Interviewer: The target is a PaaI family thioesterase from Bacillales.

Target sequence: MNHLEVLKKIAAGELPGAPVAEVLGFNVTEVEVGRVVVEIDATERLHNPMGTLHGGILCDIADAAMGLAFVTTLAEEELFTTMEIKLNFLKPIFKSRLRAEGKLIKKGSSVGLLECHVYDEKQSLVAHSTSTCMILKGNSAGKRLKIE

Starting binder sequence: SSDPAEMAAKMYWARQRAADIVDLLRALSGADGDDDDDAPQYTATITWDPEKKEPTLRIERVN

Predicted structure:
């Protein structure tokens, strides 16, 4: 089963997601070739001591949305790693459902450029990110790829 | 483990450190973000240095 088919089954609830996704409560809600949406309810249990959402949560969902979007375009034996990520923290978040949309912008022979927009429930842009991911050839035959 | 797994772990840690710094900078700024245009905005860039096998981290305020 290729990466795209696995992710579509995860989004449909037919396969379990990653354990960290269950602990944090984020879900893959939309899956297309080169585009993945991740959603999370930002609740009090995810806040830093100052009462705002931990910035690491924003980074985690943005990175996940971009990485998953890239994975939908990879062959079954291919993996990736992130060489660069830029995050723009545009406004603080207290409590909101968050929607992170990851998109492949351009895929070359060995690298891909990804972008993510993170919106709150009022559709305000709270974070924006870009990343450069490098394609890695995974082991062939009989080995399944691990997704972060 | 392999270089890709070690790279991914180091990049993850650098990203978490950057986020913690931004959280601290917001707390120290005293700005409430009375509207979206006035809220402090930060950029964090994490880039893998293949020679040193380490991430580099740069954080800037952009408004």

Designer: Every structure and binding effect here is computed rather than measured.

Interviewer: Would binder mutations R15D and Y42H let a variant outcompete the starting design?

Designer: No, it is predicted to lose badly. The binder's helical R15 lies against the target's C59, I85 and L87 and forms salt bridges with its D60 and D63. Aspartate gives that up and puts a negative charge near D63, the likelier problem, since H42 keeps the strand's backbone hydrogen bond to target F89.

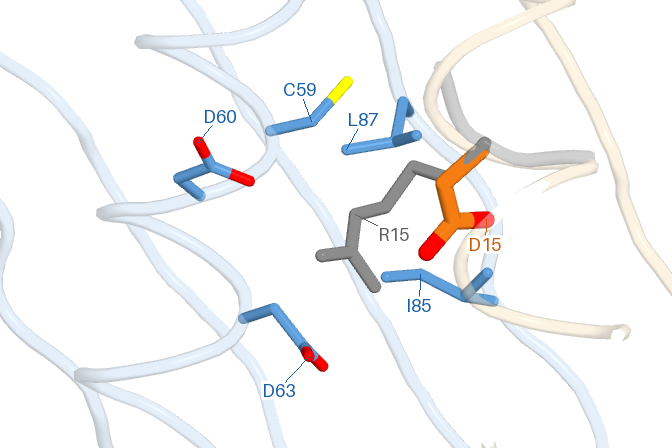
R15D near target C59, D60, D63, I85 and L87, with the old side chain gray, the new one orange and target residues blue. The close-ups each come from a single predicted structure, whose polar contacts are dashed; only those that persist from model to model count as bonds in the text.

Interviewer: Are M7Q, R26W and E60V together expected to keep, gain or lose binding?

Designer: Likely to gain, and this becomes the working design. In the helix, Q7 replaces methionine's nonpolar contacts with hydrogen bonds to target T81 and the T82 backbone. W26 gives up arginine's hydrogen bond to the target's F89 backbone but lays a broad ring against F89, K91 and P92. Either could help; V60 makes no lasting target contact.

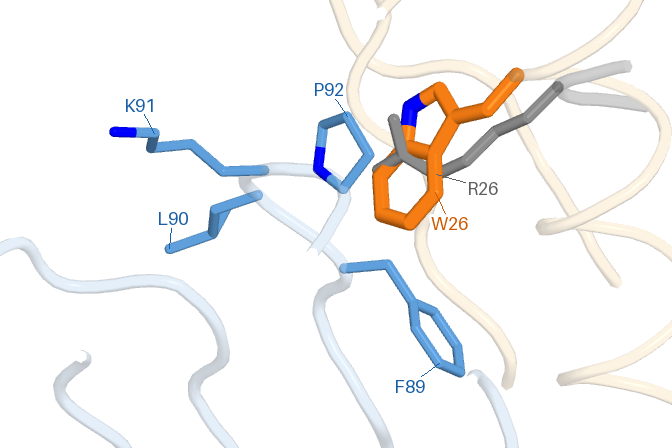
R26W beside target F89, L90, K91 and P92.

Interviewer: Should R15L, Q41Y, A44E and I46L count as a gain-of-binding set?

Designer: No, the predicted loss is large. Binder L15 still meets target C59 and I85 but cannot form salt bridges. E44 keeps its backbone pairing yet brings a charge against the target's nonpolar F89. Both are plausible costs, while Y41 and L46 retain the old contacts.

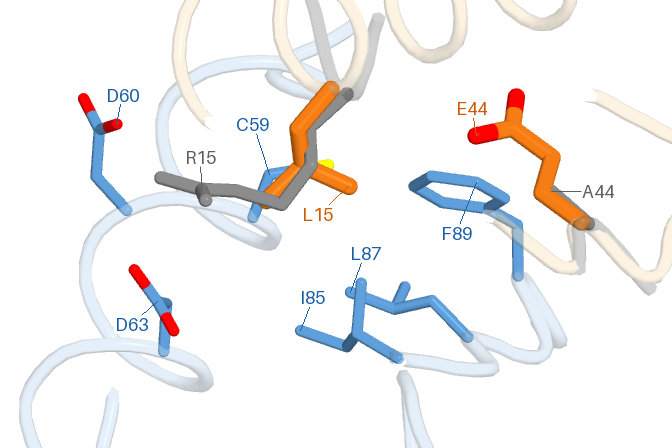
R15L and A44E with target C59, D60, D63, I85, L87 and F89.

Interviewer: Would Q7E, A31K, D32E and I46L beat the working design?

Designer: No, that variant would plausibly lose. Binder E7 drops the hydrogen bonds to target T81 and T82, and loop residue K31 only grazes target P92, where alanine sat snugly. E32 remains peripheral and L46 still pairs with target I85, so no single cause stands out.

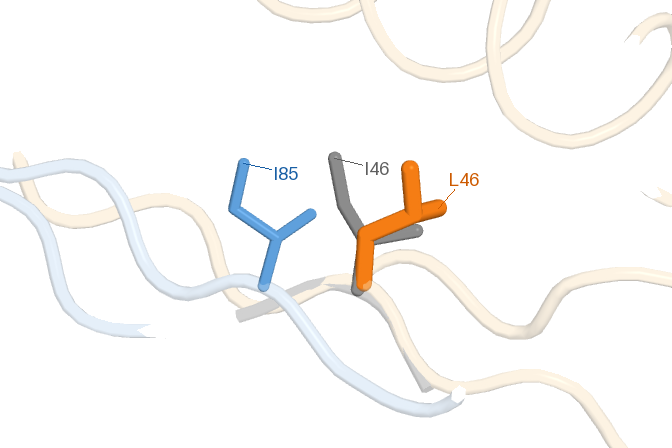
I46L next to target I85.

Interviewer: What is expected of Q7E when it comes with S1N and Y12R?

Designer: Likely to keep about the same binding, so the working design stays. E7 again loses its hydrogen bonds, while the helix's R12 gains a salt bridge to target D60 and N1 stays out of contact. The bridge may offset the loss, or those hydrogen bonds may matter little.

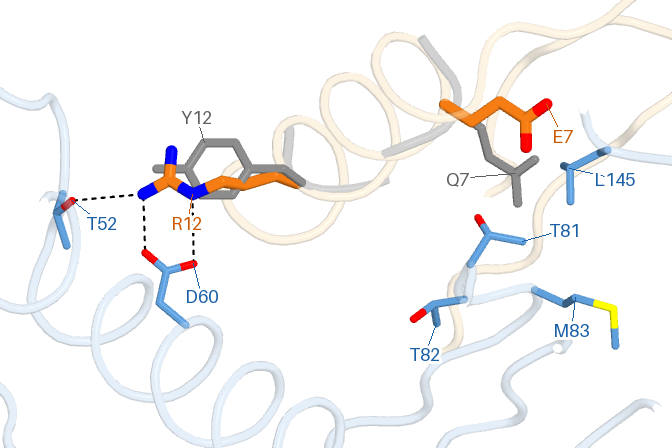
Q7E and Y12R with target residues including D60, T81 and T82.

Interviewer: Do Q16W, D20A and Q41D make a gain-of-binding variant?

Designer: No, predicted binding falls sharply, and the binder has no reliable placement. In the working design, Q16 hydrogen-bonds to target D60, Q41 rests on target L90, and D20 has no stable partner. A bulky ring at 16 or a short acid at 41 might fit poorly, but there are no new contacts to check.

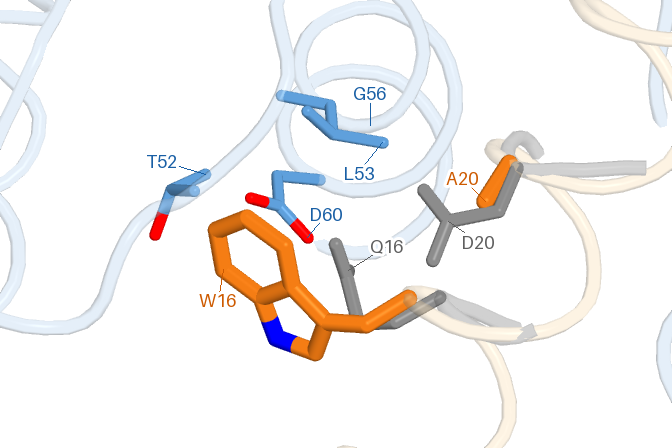
Q16W and D20A laid onto the earlier design's pose, near target T52, L53, G56 and D60.

Interviewer: Could D20F, Q41G, A44Y and T47N outcompete the working design?

Designer: No, they are predicted to fall far behind, again without a trustworthy pose. Binder A44 pairs with the target's L87 backbone, where tyrosine may be too large. Glycine also removes the side chain that meets target L90, and N47 replaces a hydrogen-bond partner of target E84.

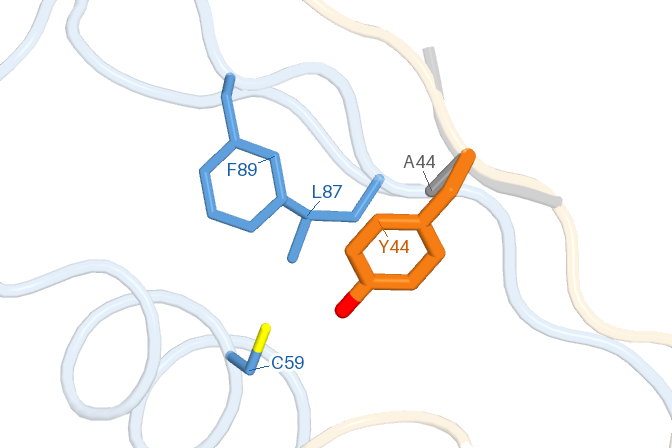
A44Y near target C59, L87 and F89.

Interviewer: Would you expect A44W, T45W and I46K to keep, gain or lose binding?

Designer: Likely to lose a great deal, with no dependable complex. These consecutive binder residues run along the target's strand at L87, E84 and I85. I suspect the large rings and a charge in place of nonpolar I46 disturb that close pairing.

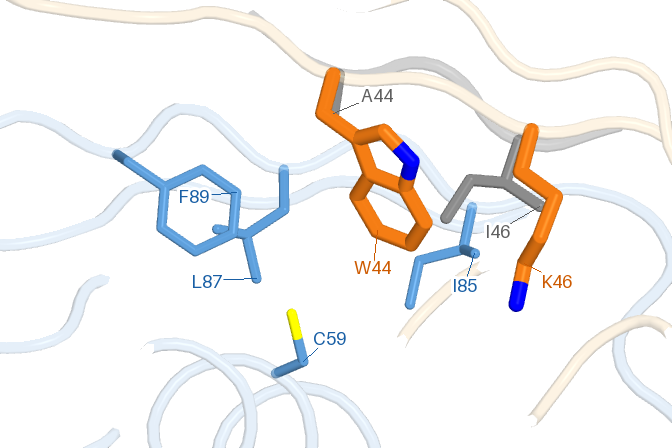
A44W and I46K near target C59, I85, L87 and F89.

Interviewer: Is R15Q with D20E, T45S and I46L a gain of binding?

Designer: No, it is a large predicted loss, and the binder's position is uncertain. Glutamine lacks R15's charge for the target's aspartates, serine lacks the threonine methyl that may help against target E84, and leucine reshapes the side chain beside target I85. Their effects cannot be separated.

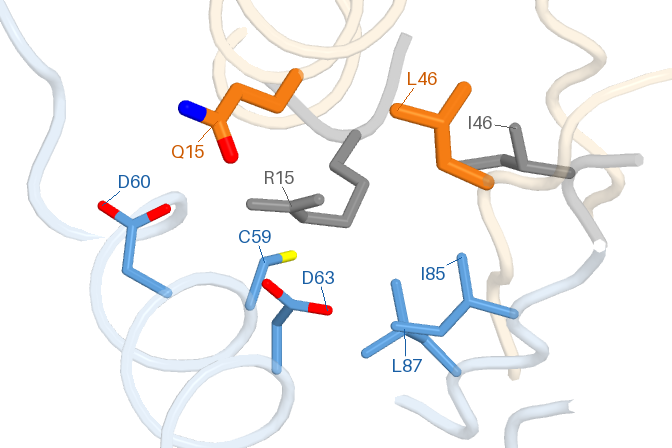
R15Q and I46L laid onto the earlier design's pose, with target C59, D60, D63, I85 and L87.

Interviewer: Would A19G and P40A outcompete the working design?

Designer: Plausibly not; they look evenly matched, and neither mutation is kept. The helix's A19 sits against target G55, which glycine only brushes, and binder R15 loses touch with target I85 and L87. Loop position 40 is marginal either way. This slightly looser fit seems tolerated.

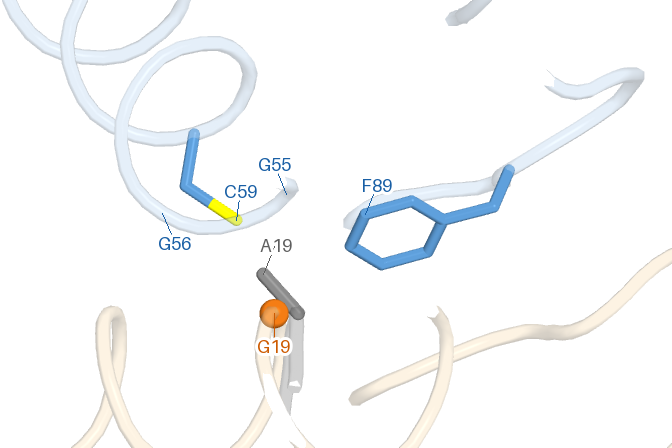
A19G opposite target G55, G56, C59 and F89.

Interviewer: Which way is binding expected to move with Q7M, A19R, V22F and G33I?

Designer: Steeply down. Binder R19 reaches target G56 and forms a salt bridge with D60, but the binder's R15 and Q16 lose their bonds to that aspartate. F22 spreads from target F89 onto G55, so the larger residues may crowd the helix. M7 and loop residue I33 also trade hydrogen bonds for nonpolar contacts.

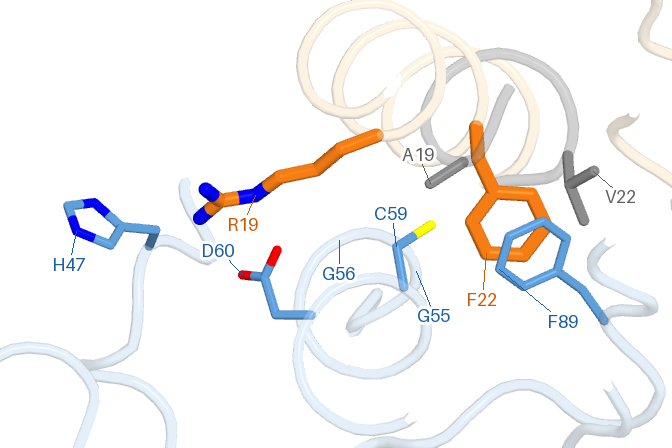
A19R and V22F with target H47, G55, G56, C59, D60 and F89.

Interviewer: Should P4Y, R15S, D20Y and D23E be considered a gain of binding?

Designer: No, the prediction is neutral, so nothing carries forward. Binder S15 retains only target C59, losing the salt bridges. However, Y4 extends from target L136 to T81 and M134, E23 adds contact with target L53 and a hydrogen bond to the H54 backbone, and Y20 skims L53. These may compensate; evidently R15 is not indispensable.

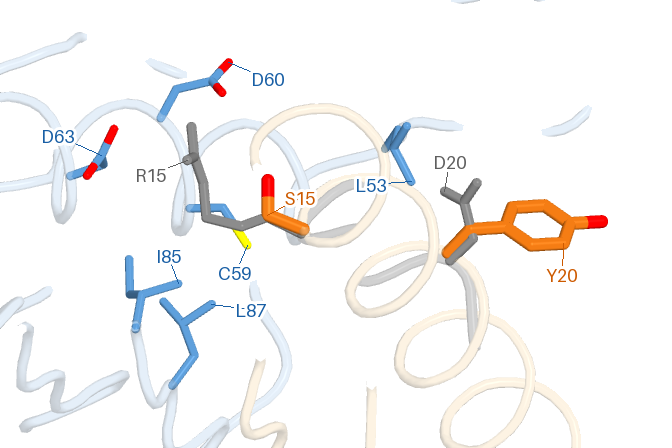
R15S and D20Y with target L53, C59, D60, D63, I85 and L87.

Interviewer: Would Q41E and T43V win against the working design?

Designer: No, they are predicted to lose heavily, and the pose shifts. Binder Q41 had rested on target L90, while T43 lay against target K86 and hydrogen-bonded to N88. The replacements merely graze target K143 and K146. Valine has threonine's shape without its hydroxyl, which may matter, though E41 could equally be responsible.

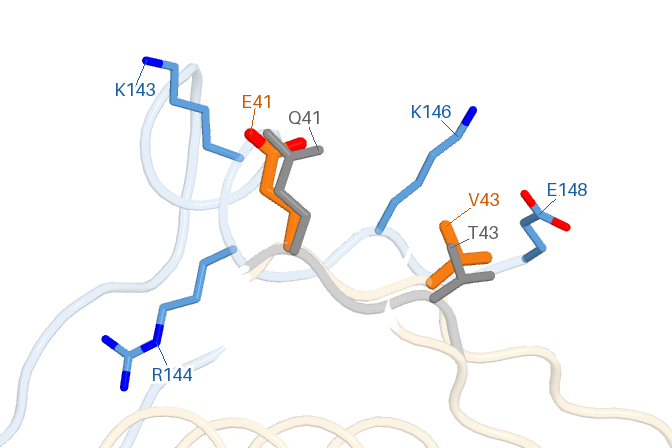
T43V and Q41E with the old binder laid onto the new pose, near target K143, R144, K146 and E148.

Interviewer: Are Q7M, D20Q, W26N and I46V expected to keep, gain or lose binding?

Designer: Likely to lose much of it, with no convincing pose. Asparagine cannot cover target F89, K91 and P92 as W26 does, valine offers target I85 less surface, and methionine removes Q7's hydrogen bonds. The losses may add up.

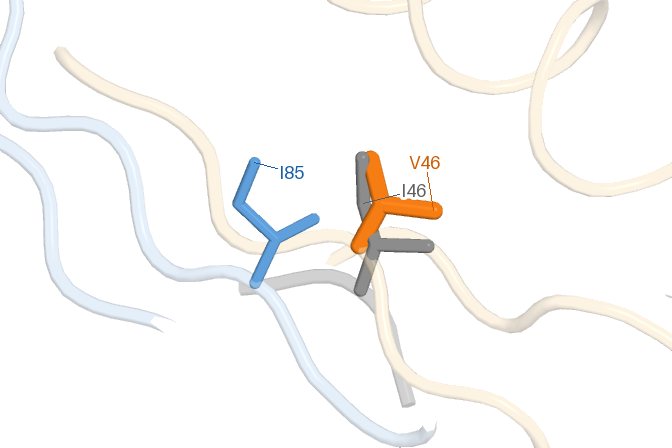
I46V laid onto the earlier design's pose, beside target I85.

Interviewer: Do P4V, V22M and T43H amount to a gain of binding?

Designer: No, they give a large predicted loss, which the contacts don't explain well. Binder V4 still meets target L136, M22 still meets target F89, and H43 hydrogen-bonds to both K86 and N88 of the target. Binder R15 does slip off target L87, but that also happens in neutral variants.

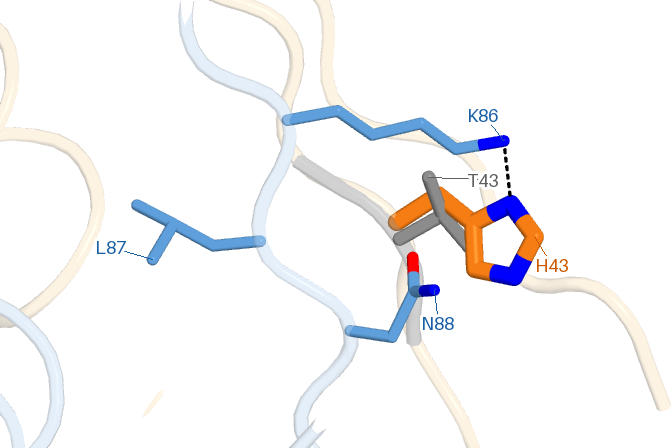
T43H beside target K86, L87 and N88.

Interviewer: Would Q16R and V22A outcompete the working design?

Designer: No, they would plausibly lose. Binder R16 upgrades glutamine's hydrogen bond with target D60 to a salt bridge and bonds to the G56 backbone, but binder R15 loses its hold on D60 and L87. The new arginine may just displace an existing interaction, while A22 offers target F89 a smaller side chain.

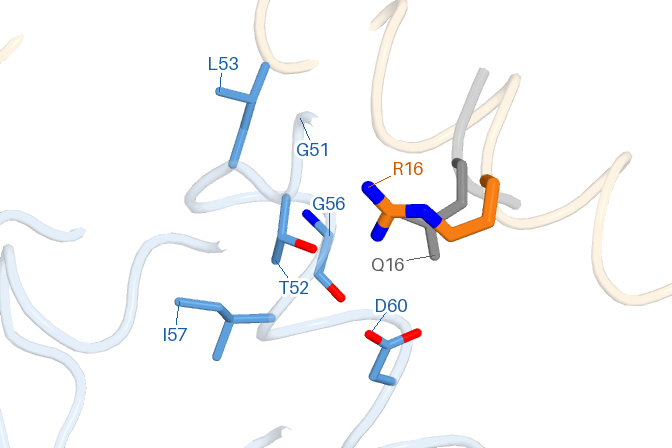
Q16R with target residues including G56 and D60.

Interviewer: What is the expectation for P4A and L24R?

Designer: Likely to gain binding, and both join the working design. The interface doesn't show why: binder A4 has less contact with target L136 than proline had, and position 24 has no lasting target contact before or after. An effect on the binder's own helix is possible.

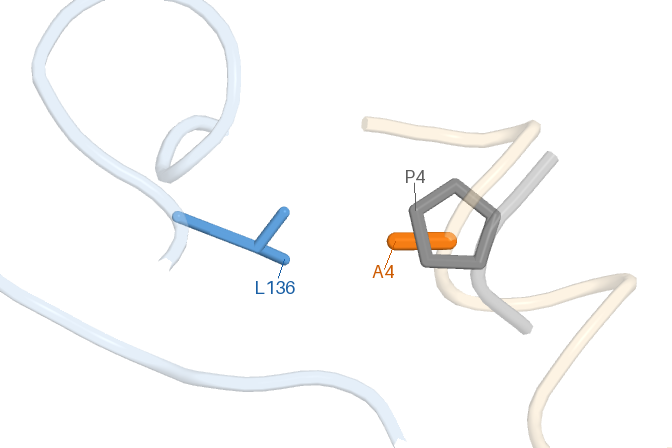
P4A near target L136.

Interviewer: Should D3P, Y12E, A39P and E54R be considered a gain of binding?

Designer: Yes, a gain is predicted, and all are carried forward. Binder P39 settles against target P92, which alanine only brushed, and proline may also stiffen that loop. E12 gives up tyrosine's faint contact with target D60, and P3 and R54 have no steady target partner. P39 is the visible change, but it is not isolated.

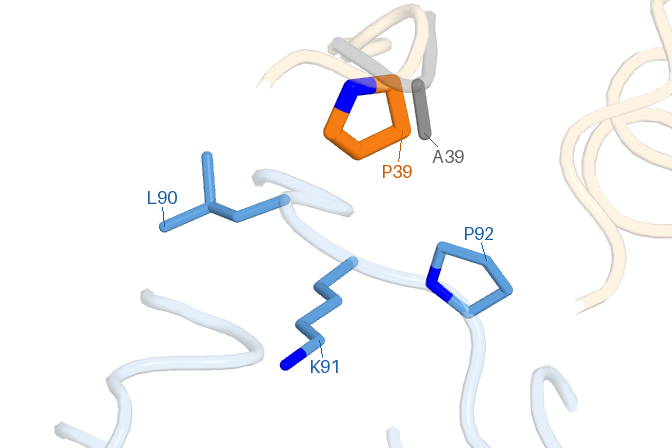
A39P beside target L90, K91 and P92.

Interviewer: Would R15G, W26F and I46A outcompete that working design?

Designer: No, they are predicted to lose by a wide margin. Binder G15 loses the salt bridge to target D63 and nearly all of arginine's packing. A46 keeps its backbone bond but loses side-chain contact with target I85. F26 preserves tryptophan's partners, though binder P39 leaves target P92. Stripping both 15 and 46 probably leaves a gap over I85.

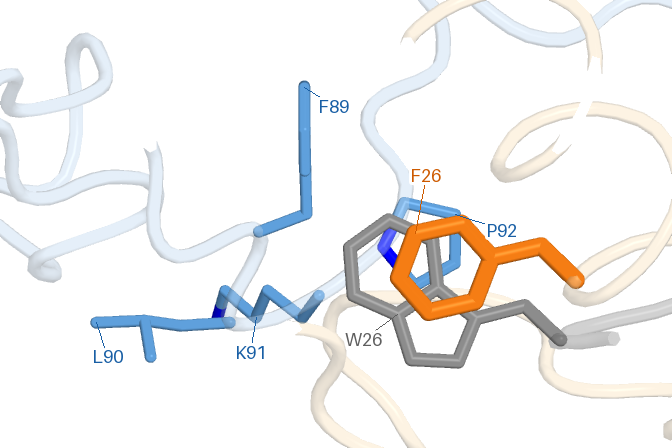
W26F beside target F89, L90, K91 and P92.

Interviewer: Which design comes out best overall?

Designer: The one carrying M7Q, R26W, E60V, P4A, L24R, D3P, Y12E, A39P and E54R. It is predicted to bind far better than the start, with a confidently modelled interface.

Final binder sequence: SSPAAEQAAKMEWARQRAADIVDRLWALSGADGDDDDDPPQYTATITWDPEKKRPTLRIVRVN

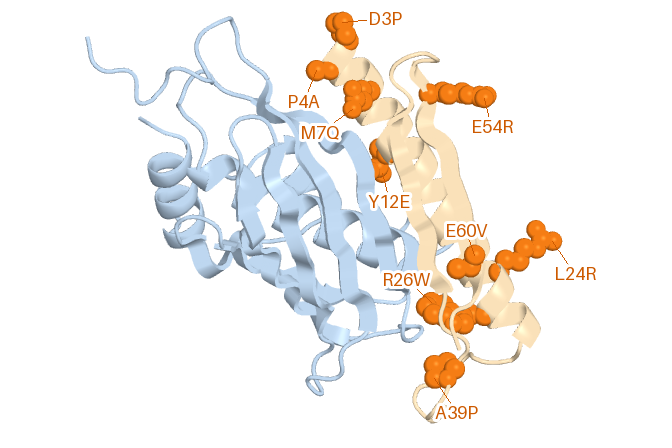
The whole final complex, with the target pale blue, the binder pale orange and side chains that differ from the start as orange spheres.

Interviewer: So what does this target want from a binder?

Designer: The predictions favor a strand and a helix working together. Binder Y42, A44, I46 and W48 pair through their backbones with target F89, L87, I85 and M83. The favored strand has a small residue at 44, isoleucine at 46, and threonines at 43, 45 and 47 facing target K86, N88 and E84, preceded by Q41 against target L90.

On the helix, they favor R15, whose long chain covers target C59, I85 and L87 while its charge meets D63, and Q16 bonding to target D60. A small residue at 19 and D23's hydrogen bond suit target G55. V22, aromatic W26 and loop residue P39 cover the target's patch around F89 and P92, while Q7 bonds near target T81.

They disfavor an acid at 15, bulk at 19 or 44, and added arginines at 16 or 19 that compete for target D60. Every variant altering 41, 43, 44 or 46 has weaker predicted binding, even where contacts survive. Since mutations always come in groups, these preferences for individual positions remain inferences.